Mutations in a helical minibinder against the Lacticaseibacillus penicillinase repressor

A tyrosine, with its broad aromatic ring, stands out in a largely helical site on the penicillinase repressor from Lacticaseibacillus, where it is accompanied by leucines and many acidic residues. This protein was the target for a minibinder of 67 residues. All structures and binding outcomes described here were computed rather than measured.

Target sequence: MTRKIKITRREEDILHVLWDSDEPLAANQVAAKTDISMNTVQSVLRKLLKGEFIRVEHIGYSGTVLTREYVANITEEDYYATLISKSALKALAANFISRDAEKDDLQDLAKLIDEQK

Starting binder sequence: MTKEELFQEILAEAREAFKRDPSPEVPLRVALEMQRRFREAGLRLSDEEQRAYFRQIFRAWSRARQQ

Predicted structure:
């Protein structure tokens, strides 16, 4: 569903604002929660929307202007899972295969990552 | 020591580790180390707490690898 694209630190900051919010946010509300200019916020939201990281949940009015309100499409955990390869998990599992207590911990991590796919 | 104090200690160490090696195996090792240290300290984590701490570890790693 979500395409893998390179996201900068500033763009991740905007995703964090959406992940931390209990409600859909308009661009000005996102900008108010960051030190990022309104123009840059709108540019980042367009990029994130194109990559399907976010969606428009509601469209309302601010005065006479239609205002999009955004939510994240993926969870923060799903985002990080896209950055972590199966080979990294496999290499880690191989390193801890001889220690029984850590096998349970490793299975918990693998389950968490798989659930977010 | 509180859950938050222990976690902040782990996170500080993790940030230094990410600077040295940004590979995706490192945040997984940090997450396992966190579970071990909480268990040794007798500090029980709910599923929600563990997920929140994992989120912060991976967030720190993601930021470090973009430097």
């Amino acid at each position: 569903m979500t395409r893998k694209i390179k996201i900068t630190r500033r763009e991740e900051d905007i995703l964090h604002v959406l992940w931390d919010s209990d409600e859909p946010l308009a661009a000005n509300q996102v900008a108010a929660k960051t030190d990022i200019s309104m123009n840059t916020v709108q540019s980042v939201l367009r990029k994130l929307l194109k990559g399907e990281f976010i969606r428009v949940e509601h469209i309302g009015y601010s005065g006479t202007v239609l205002t999009r309100e955004y939510v994240a499409n993926i969870t923060e955990e799903d985002y990080y899972a896209t950055l972590i390869s199966k080979s990294a998990l496999k290499a880690l599992a191989a390193n801890f295969i001889s220690r029984d207590a850590e096998k349970d911990d490793l299975q918990d991590l693998a389950k968490l990552i798989d659930e977010q796919k | 020591m509180t859950k938050e104090e222990l976690f902040q200690e782990i996170l500080a160490e993790a940030r230094e580790a990410f600077k040295r090696d940004p590979s995706p195996e490192v945040p997984l090792r940090v997450a396992l180390e966190m579970q071990r240290r909480f268990r040794e300290a007798g500090l029980r984590l709910s599923d929600e707490e563990q997920r929140a701490y994992f989120r912060q570890i991976f967030r720190a790693w993601s930021r470090a690898r973009q430097q």

The starting design could not be placed on the target with confidence. Each mutant was made from the best design so far, and every mutation was in the binder.

Q66->F was likely an improvement. With phenylalanine near the end of its third helix, the binder took up a defined pose, the new ring lying against target T8, R9 and E12. The ring may have anchored this end by covering the nonpolar parts of those polar side chains. The mutation was kept.

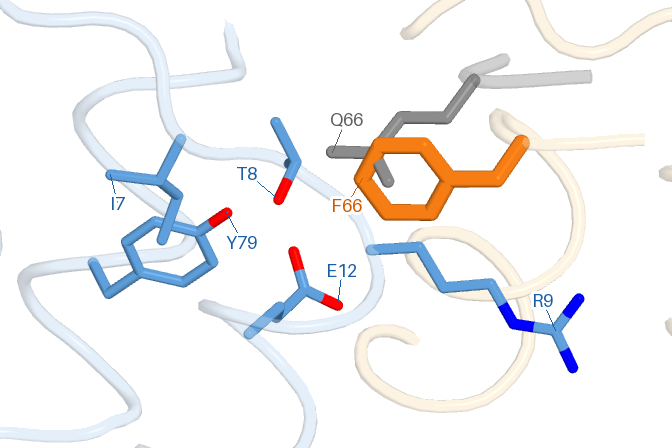
Q66->F beside target I7, T8, R9, E12 and Y79, with the old side chain gray, the new one orange and target residues blue. The close-ups each come from a single predicted structure, whose polar contacts are dashed; the discussion ignores those that don't recur across predictions.

After R55->M, predicted affinity was about the same. In the third helix, the arginine had rested against target E76 and formed a salt bridge with E77, whereas methionine touched both and also Y80. Added packing may have offset the lost charge pair. R55 was retained.

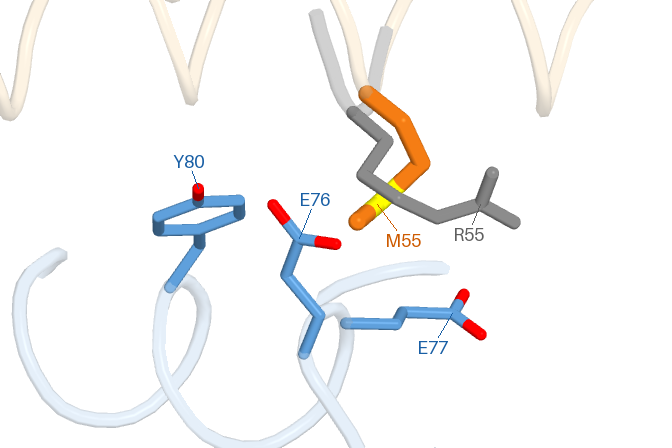
R55->M with target E76, E77 and Y80.

With R55->D, the binder was expected to bind far less tightly, and it no longer had a reliable pose. Since neutral methionine had been tolerated, the probable cause was a short, negative side chain facing target E76 and E77.

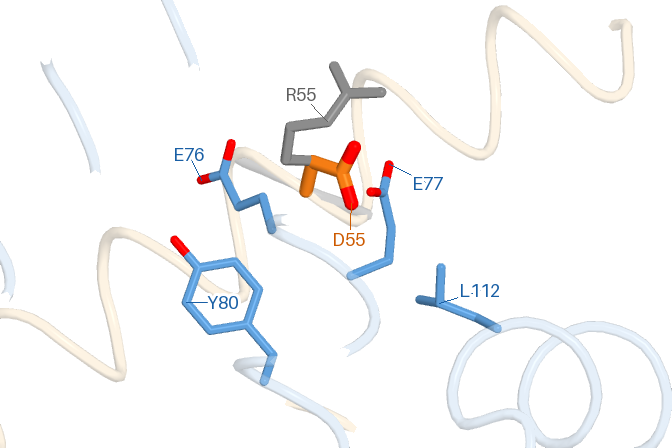
R55->D laid onto the earlier pose, near target E76, E77 and Y80.

Assessment of F58->Y suggested poorer predicted binding. This third-helix phenylalanine had contacted target Y80, I84 and L112, and tyrosine kept only Y80 and I84. Binder L28 also parted from target A88, and binder W61 from target I84. The added hydroxyl may have suited these nonpolar surroundings badly.

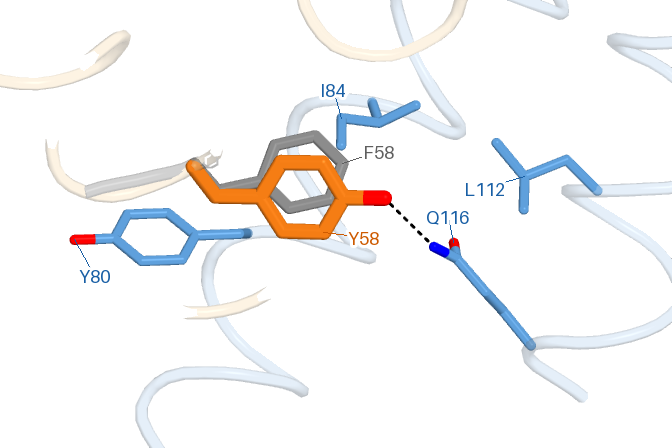
F58->Y with target Y80, I84, L112 and Q116, the old binder laid onto the new pose.

In the S62->V variant, predicted recognition of the target was far poorer. The serine, in the third helix, had hydrogen-bonded to target E12 while sitting against Y80, and without it no dependable pose emerged. Valine has no hydroxyl for that bond, and its branching may have crowded the ring.

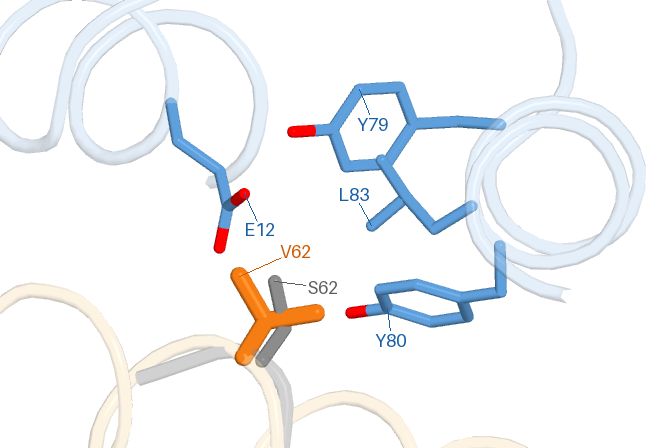
S62->V laid onto the earlier pose, among target E12, Y79, Y80 and L83.

The R59->K variant, modelled in complex with the target, was seemingly a stronger binder. Lysine preserved this third-helix position's contacts with target H16 and Y80 but gave up salt bridges to D20 and E76. Elsewhere, binder R63 gained a salt bridge to target E12, and binder F54 lost touch with target L112. This exchange did not clearly explain the gain. K59 was carried forward with F66.

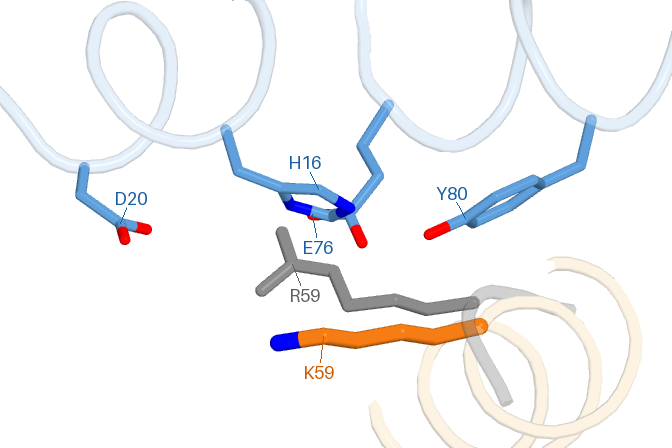
R59->K with target H16, D20, E76 and Y80.

L28->T + Q50->Y was likely a wash. In the second helix, L28 had reached target I84, A88, L89, L92 and L109, while threonine reached only A88 and L92. In the third, position 50 traded a hydrogen bond with target D108 for packing against R99. The pose shifted, drawing binder R29 and L32 off target L92, and bringing binder F58 onto it and binder L32 and Q35 to target N95. These new contacts may have compensated, but the pair was not adopted.

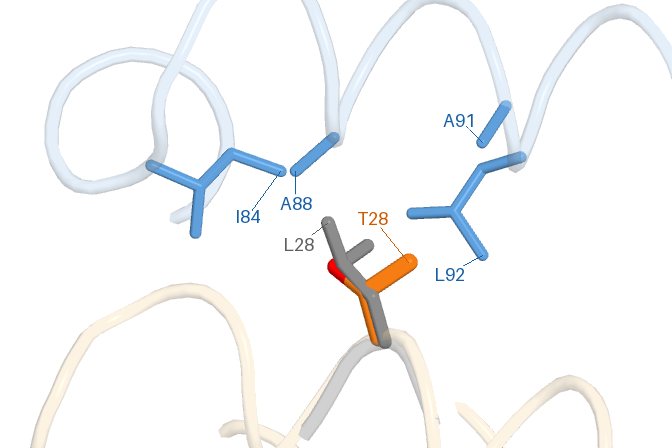
L28->T with target I84, A88, A91 and L92, the old binder laid onto the new pose.

After F58->M, computed affinity was lower. Like tyrosine, methionine held target Y80 and I84 but missed L112. Binder Q35 and Q50 lost their hydrogen bonds to target D108 and binder W61 left target I84, although binder R65 gained a hydrogen bond to target Y79. Together, the replacements implied that this position needed phenylalanine's shape as well as its nonpolar character.

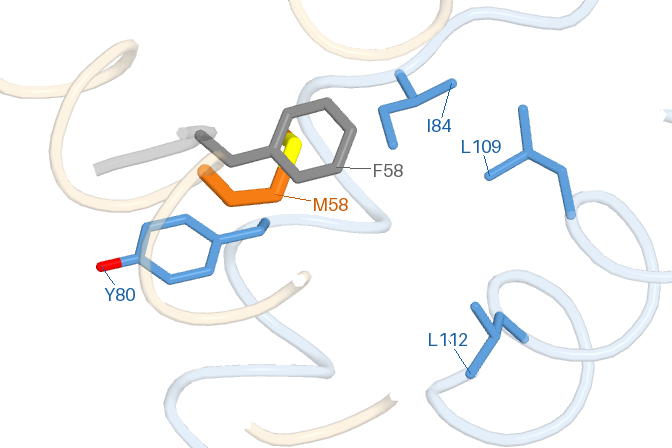
F58->M with target Y80, I84, L109 and L112.

With L32->Y + Q35->M, the binder was expected to bind about as tightly. In the second helix, position 32 kept target F96, D105 and L109, and exchanged L92 and L106 for A101 and a hydrogen bond to the E102 backbone. Position 35 gave up hydrogen bonds to target D105 and D108 but lay against both and against L109, which binder L28 no longer reached. Gains and losses apparently balanced, and neither mutation was kept.

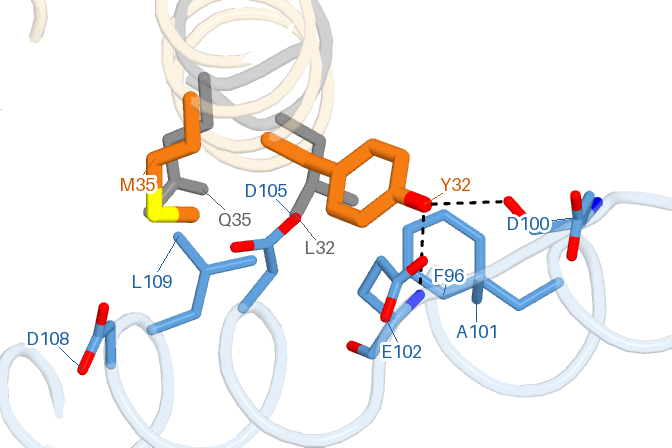
L32->Y + Q35->M with target F96, A101, E102, D105, D108 and L109.

Modelling Q35->Y suggested poorer binding. Tyrosine still touched target D105 but made neither of glutamine's hydrogen bonds. Binder Q50, F58 and W61 also lost their respective contacts with target D108, L112 and I84. As the methionine mutant had shed the same glutamine bonds without a net cost, the bulky ring may have mattered by unsettling the wider interface.

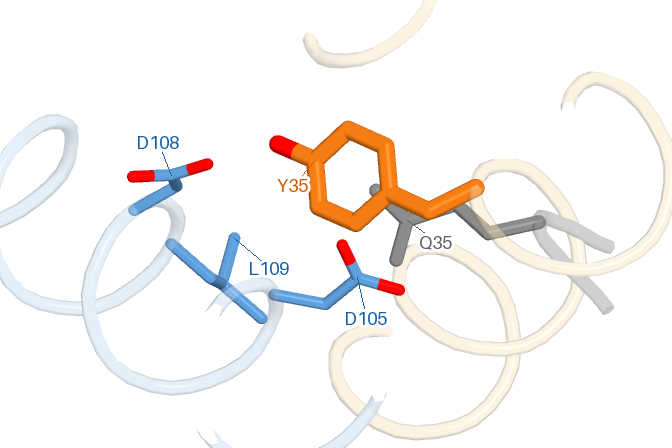
Q35->Y with target D105, D108 and L109.

In the S62->I variant, modelled recognition of the target was far poorer, and the binder could not be placed reliably. Isoleucine, branched like valine and larger, could not replace the hydrogen bond to target E12 and presumably lacked room beside Y80.

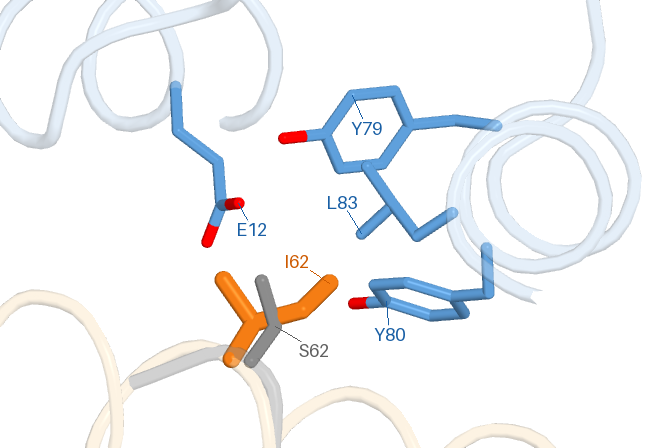
S62->I laid onto the earlier pose, among target E12, Y79, Y80 and L83.

The S62->V variant, modelled this time with binder K59 present, again appeared a far weaker binder. No convincing pose remained, suggesting that serine's fit against target E12 and Y80 mattered in both backgrounds.

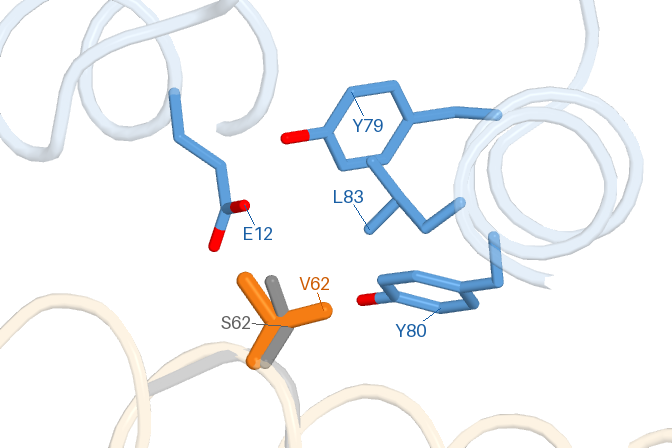
S62->V superimposed on the earlier pose, with target E12, Y79, Y80 and L83.

R29->F was likely neutral. The second-helix arginine had touched only target L92, and phenylalanine added A91, N95 and R99. Neighboring binder L28, however, lost target L89 and L109, which may have cancelled any benefit. R29 stayed.

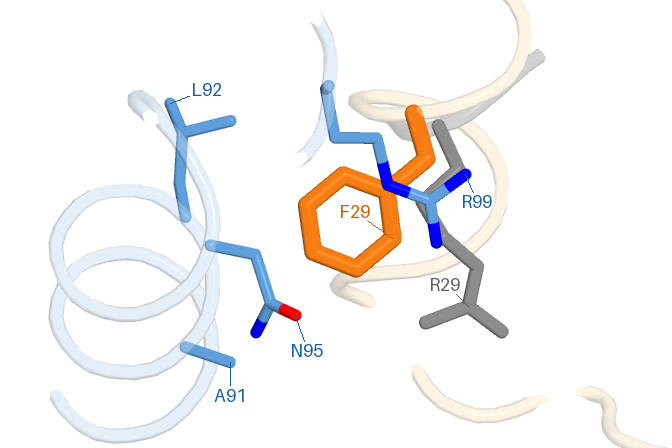
R29->F with target A91, L92, N95 and R99.

After R65->Q, predicted affinity was much lower. Late in the third helix, the arginine had formed a salt bridge with target E12 and leaned on L83. With the shorter, uncharged glutamine the pose became uncertain, suggesting a need for arginine's charge, its reach or both.

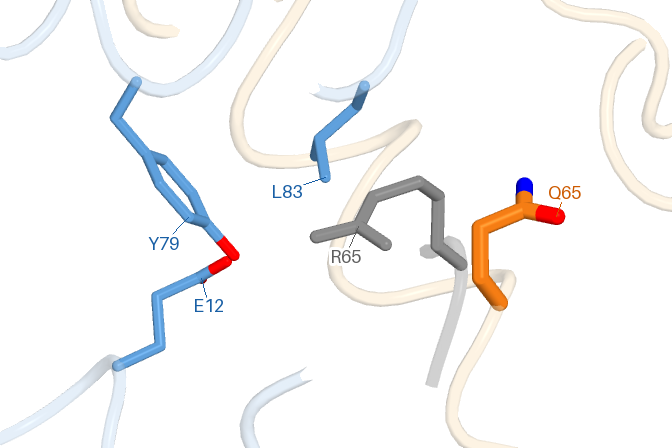
R65->Q laid onto the earlier pose, near target E12, Y79 and L83.

With R65->W + Q67->N, the binder was expected to bind far less tightly, and again no trustworthy pose was found. Tryptophan offered bulk but no charge for target E12. Binder Q67, in the terminal loop, had only grazed target R9, so losing R65 was the likelier cause, though this mutant did not separate the two.

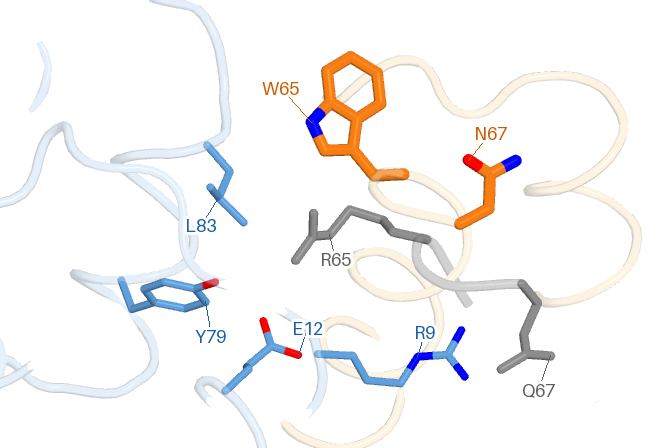
R65->W + Q67->N laid onto the earlier pose, near target R9, E12, Y79 and L83.

Evaluation of Q50->R + F54->K pointed to far better predicted binding. In the third helix, Q50 had hydrogen-bonded to target D108 and F54 had touched target L109. Now R50 formed a salt bridge with target E115 and lay against K111 despite their like charges, while K54 paired with target E77 and E115 and rested on L112. Binder L28 moved from target L109 to L112 and Q116, and binder L32 from target D105 and L106 to D108. Better charge matching plausibly drove the gain, but neither mutation was tested alone. Both were kept.

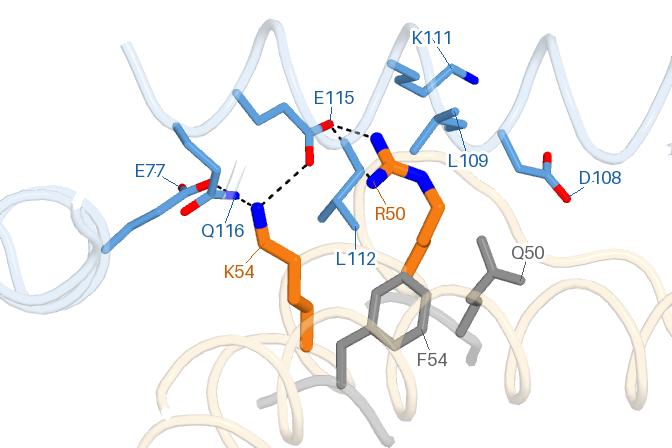
Q50->R + F54->K with target E77, D108, L109, K111, L112 and E115.

In the Q35->Y variant of this new design, predicted recognition was intact. Glutamine by now merely touched target D108, and tyrosine did the same. The rearranged interface may have depended less on this position than before. Q35 was retained.

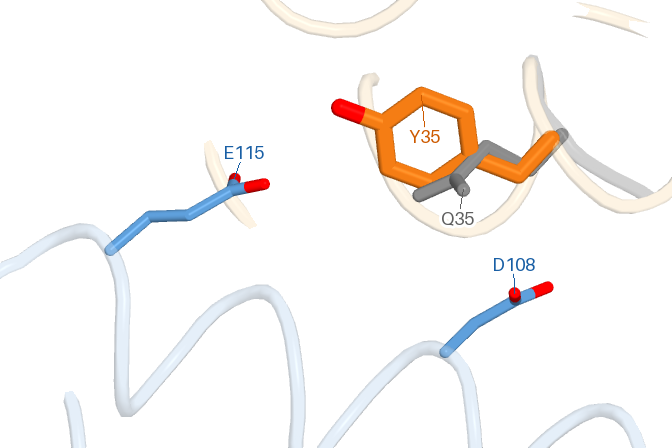
Q35->Y with target D108 and E115.

The A41->R variant, modelled with the target, seemed no different as a binder. Neither side chain at this second-helix position made a lasting contact with the target, and the mutation was not kept.

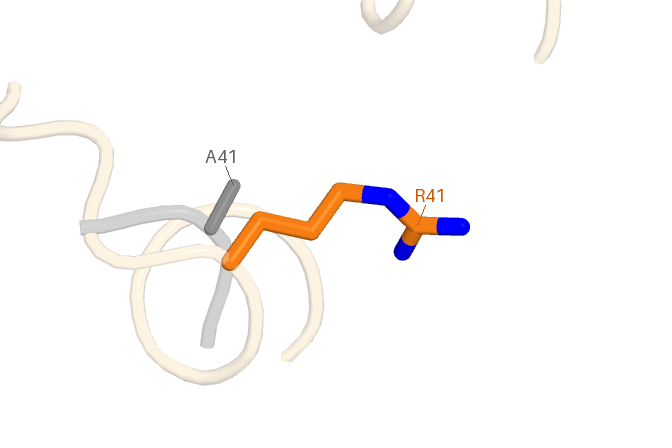
A41->R, with no target residue close enough to be drawn.

The best design overall carried Q50->R + F54->K + R59->K + Q66->F. It had a confidently modelled interface and was predicted to bind far better than the start.

Final binder sequence: MTKEELFQEILAEAREAFKRDPSPEVPLRVALEMQRRFREAGLRLSDEERRAYKRQIFKAWSRARFQ

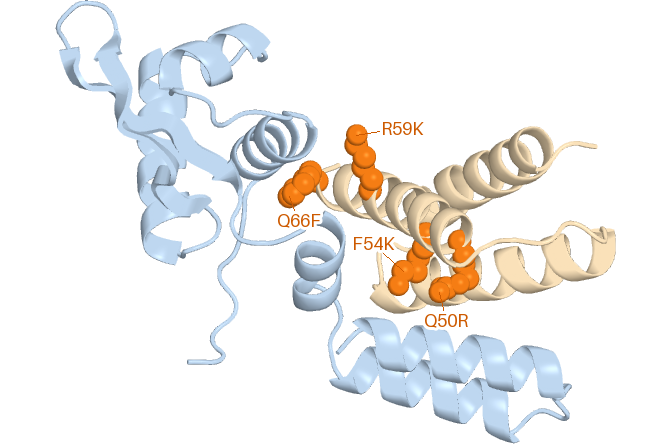
The final complex, with the target pale blue, the binder pale orange and side chains that differ from the start as orange spheres.

The predictions favored a binder that combined nonpolar packing with positive charges facing the target's acidic residues. On the third helix, this meant phenylalanine at 58 against target Y80 and I84, phenylalanine at 66 against target T8, R9 and E12, and a small serine at 62 and an arginine at 65, both engaging target E12. Long basic side chains at 50 and 54, introduced together, suited target E115 and E77. On the second helix, binder L28 and L32 covered the target's leucine-rich patch and binder R39 paired with target D104, D105 and D108, although the leucines proved replaceable in paired mutations and R39 was never varied.

The predictions disfavored branched nonpolar residues at binder position 62, loss of the arginine at 65, aspartate at 55, and tyrosine or methionine at 58. Tyrosine at 35 was at best neutral, and neither an aromatic ring at 29 nor a charge at 41 brought any expected gain.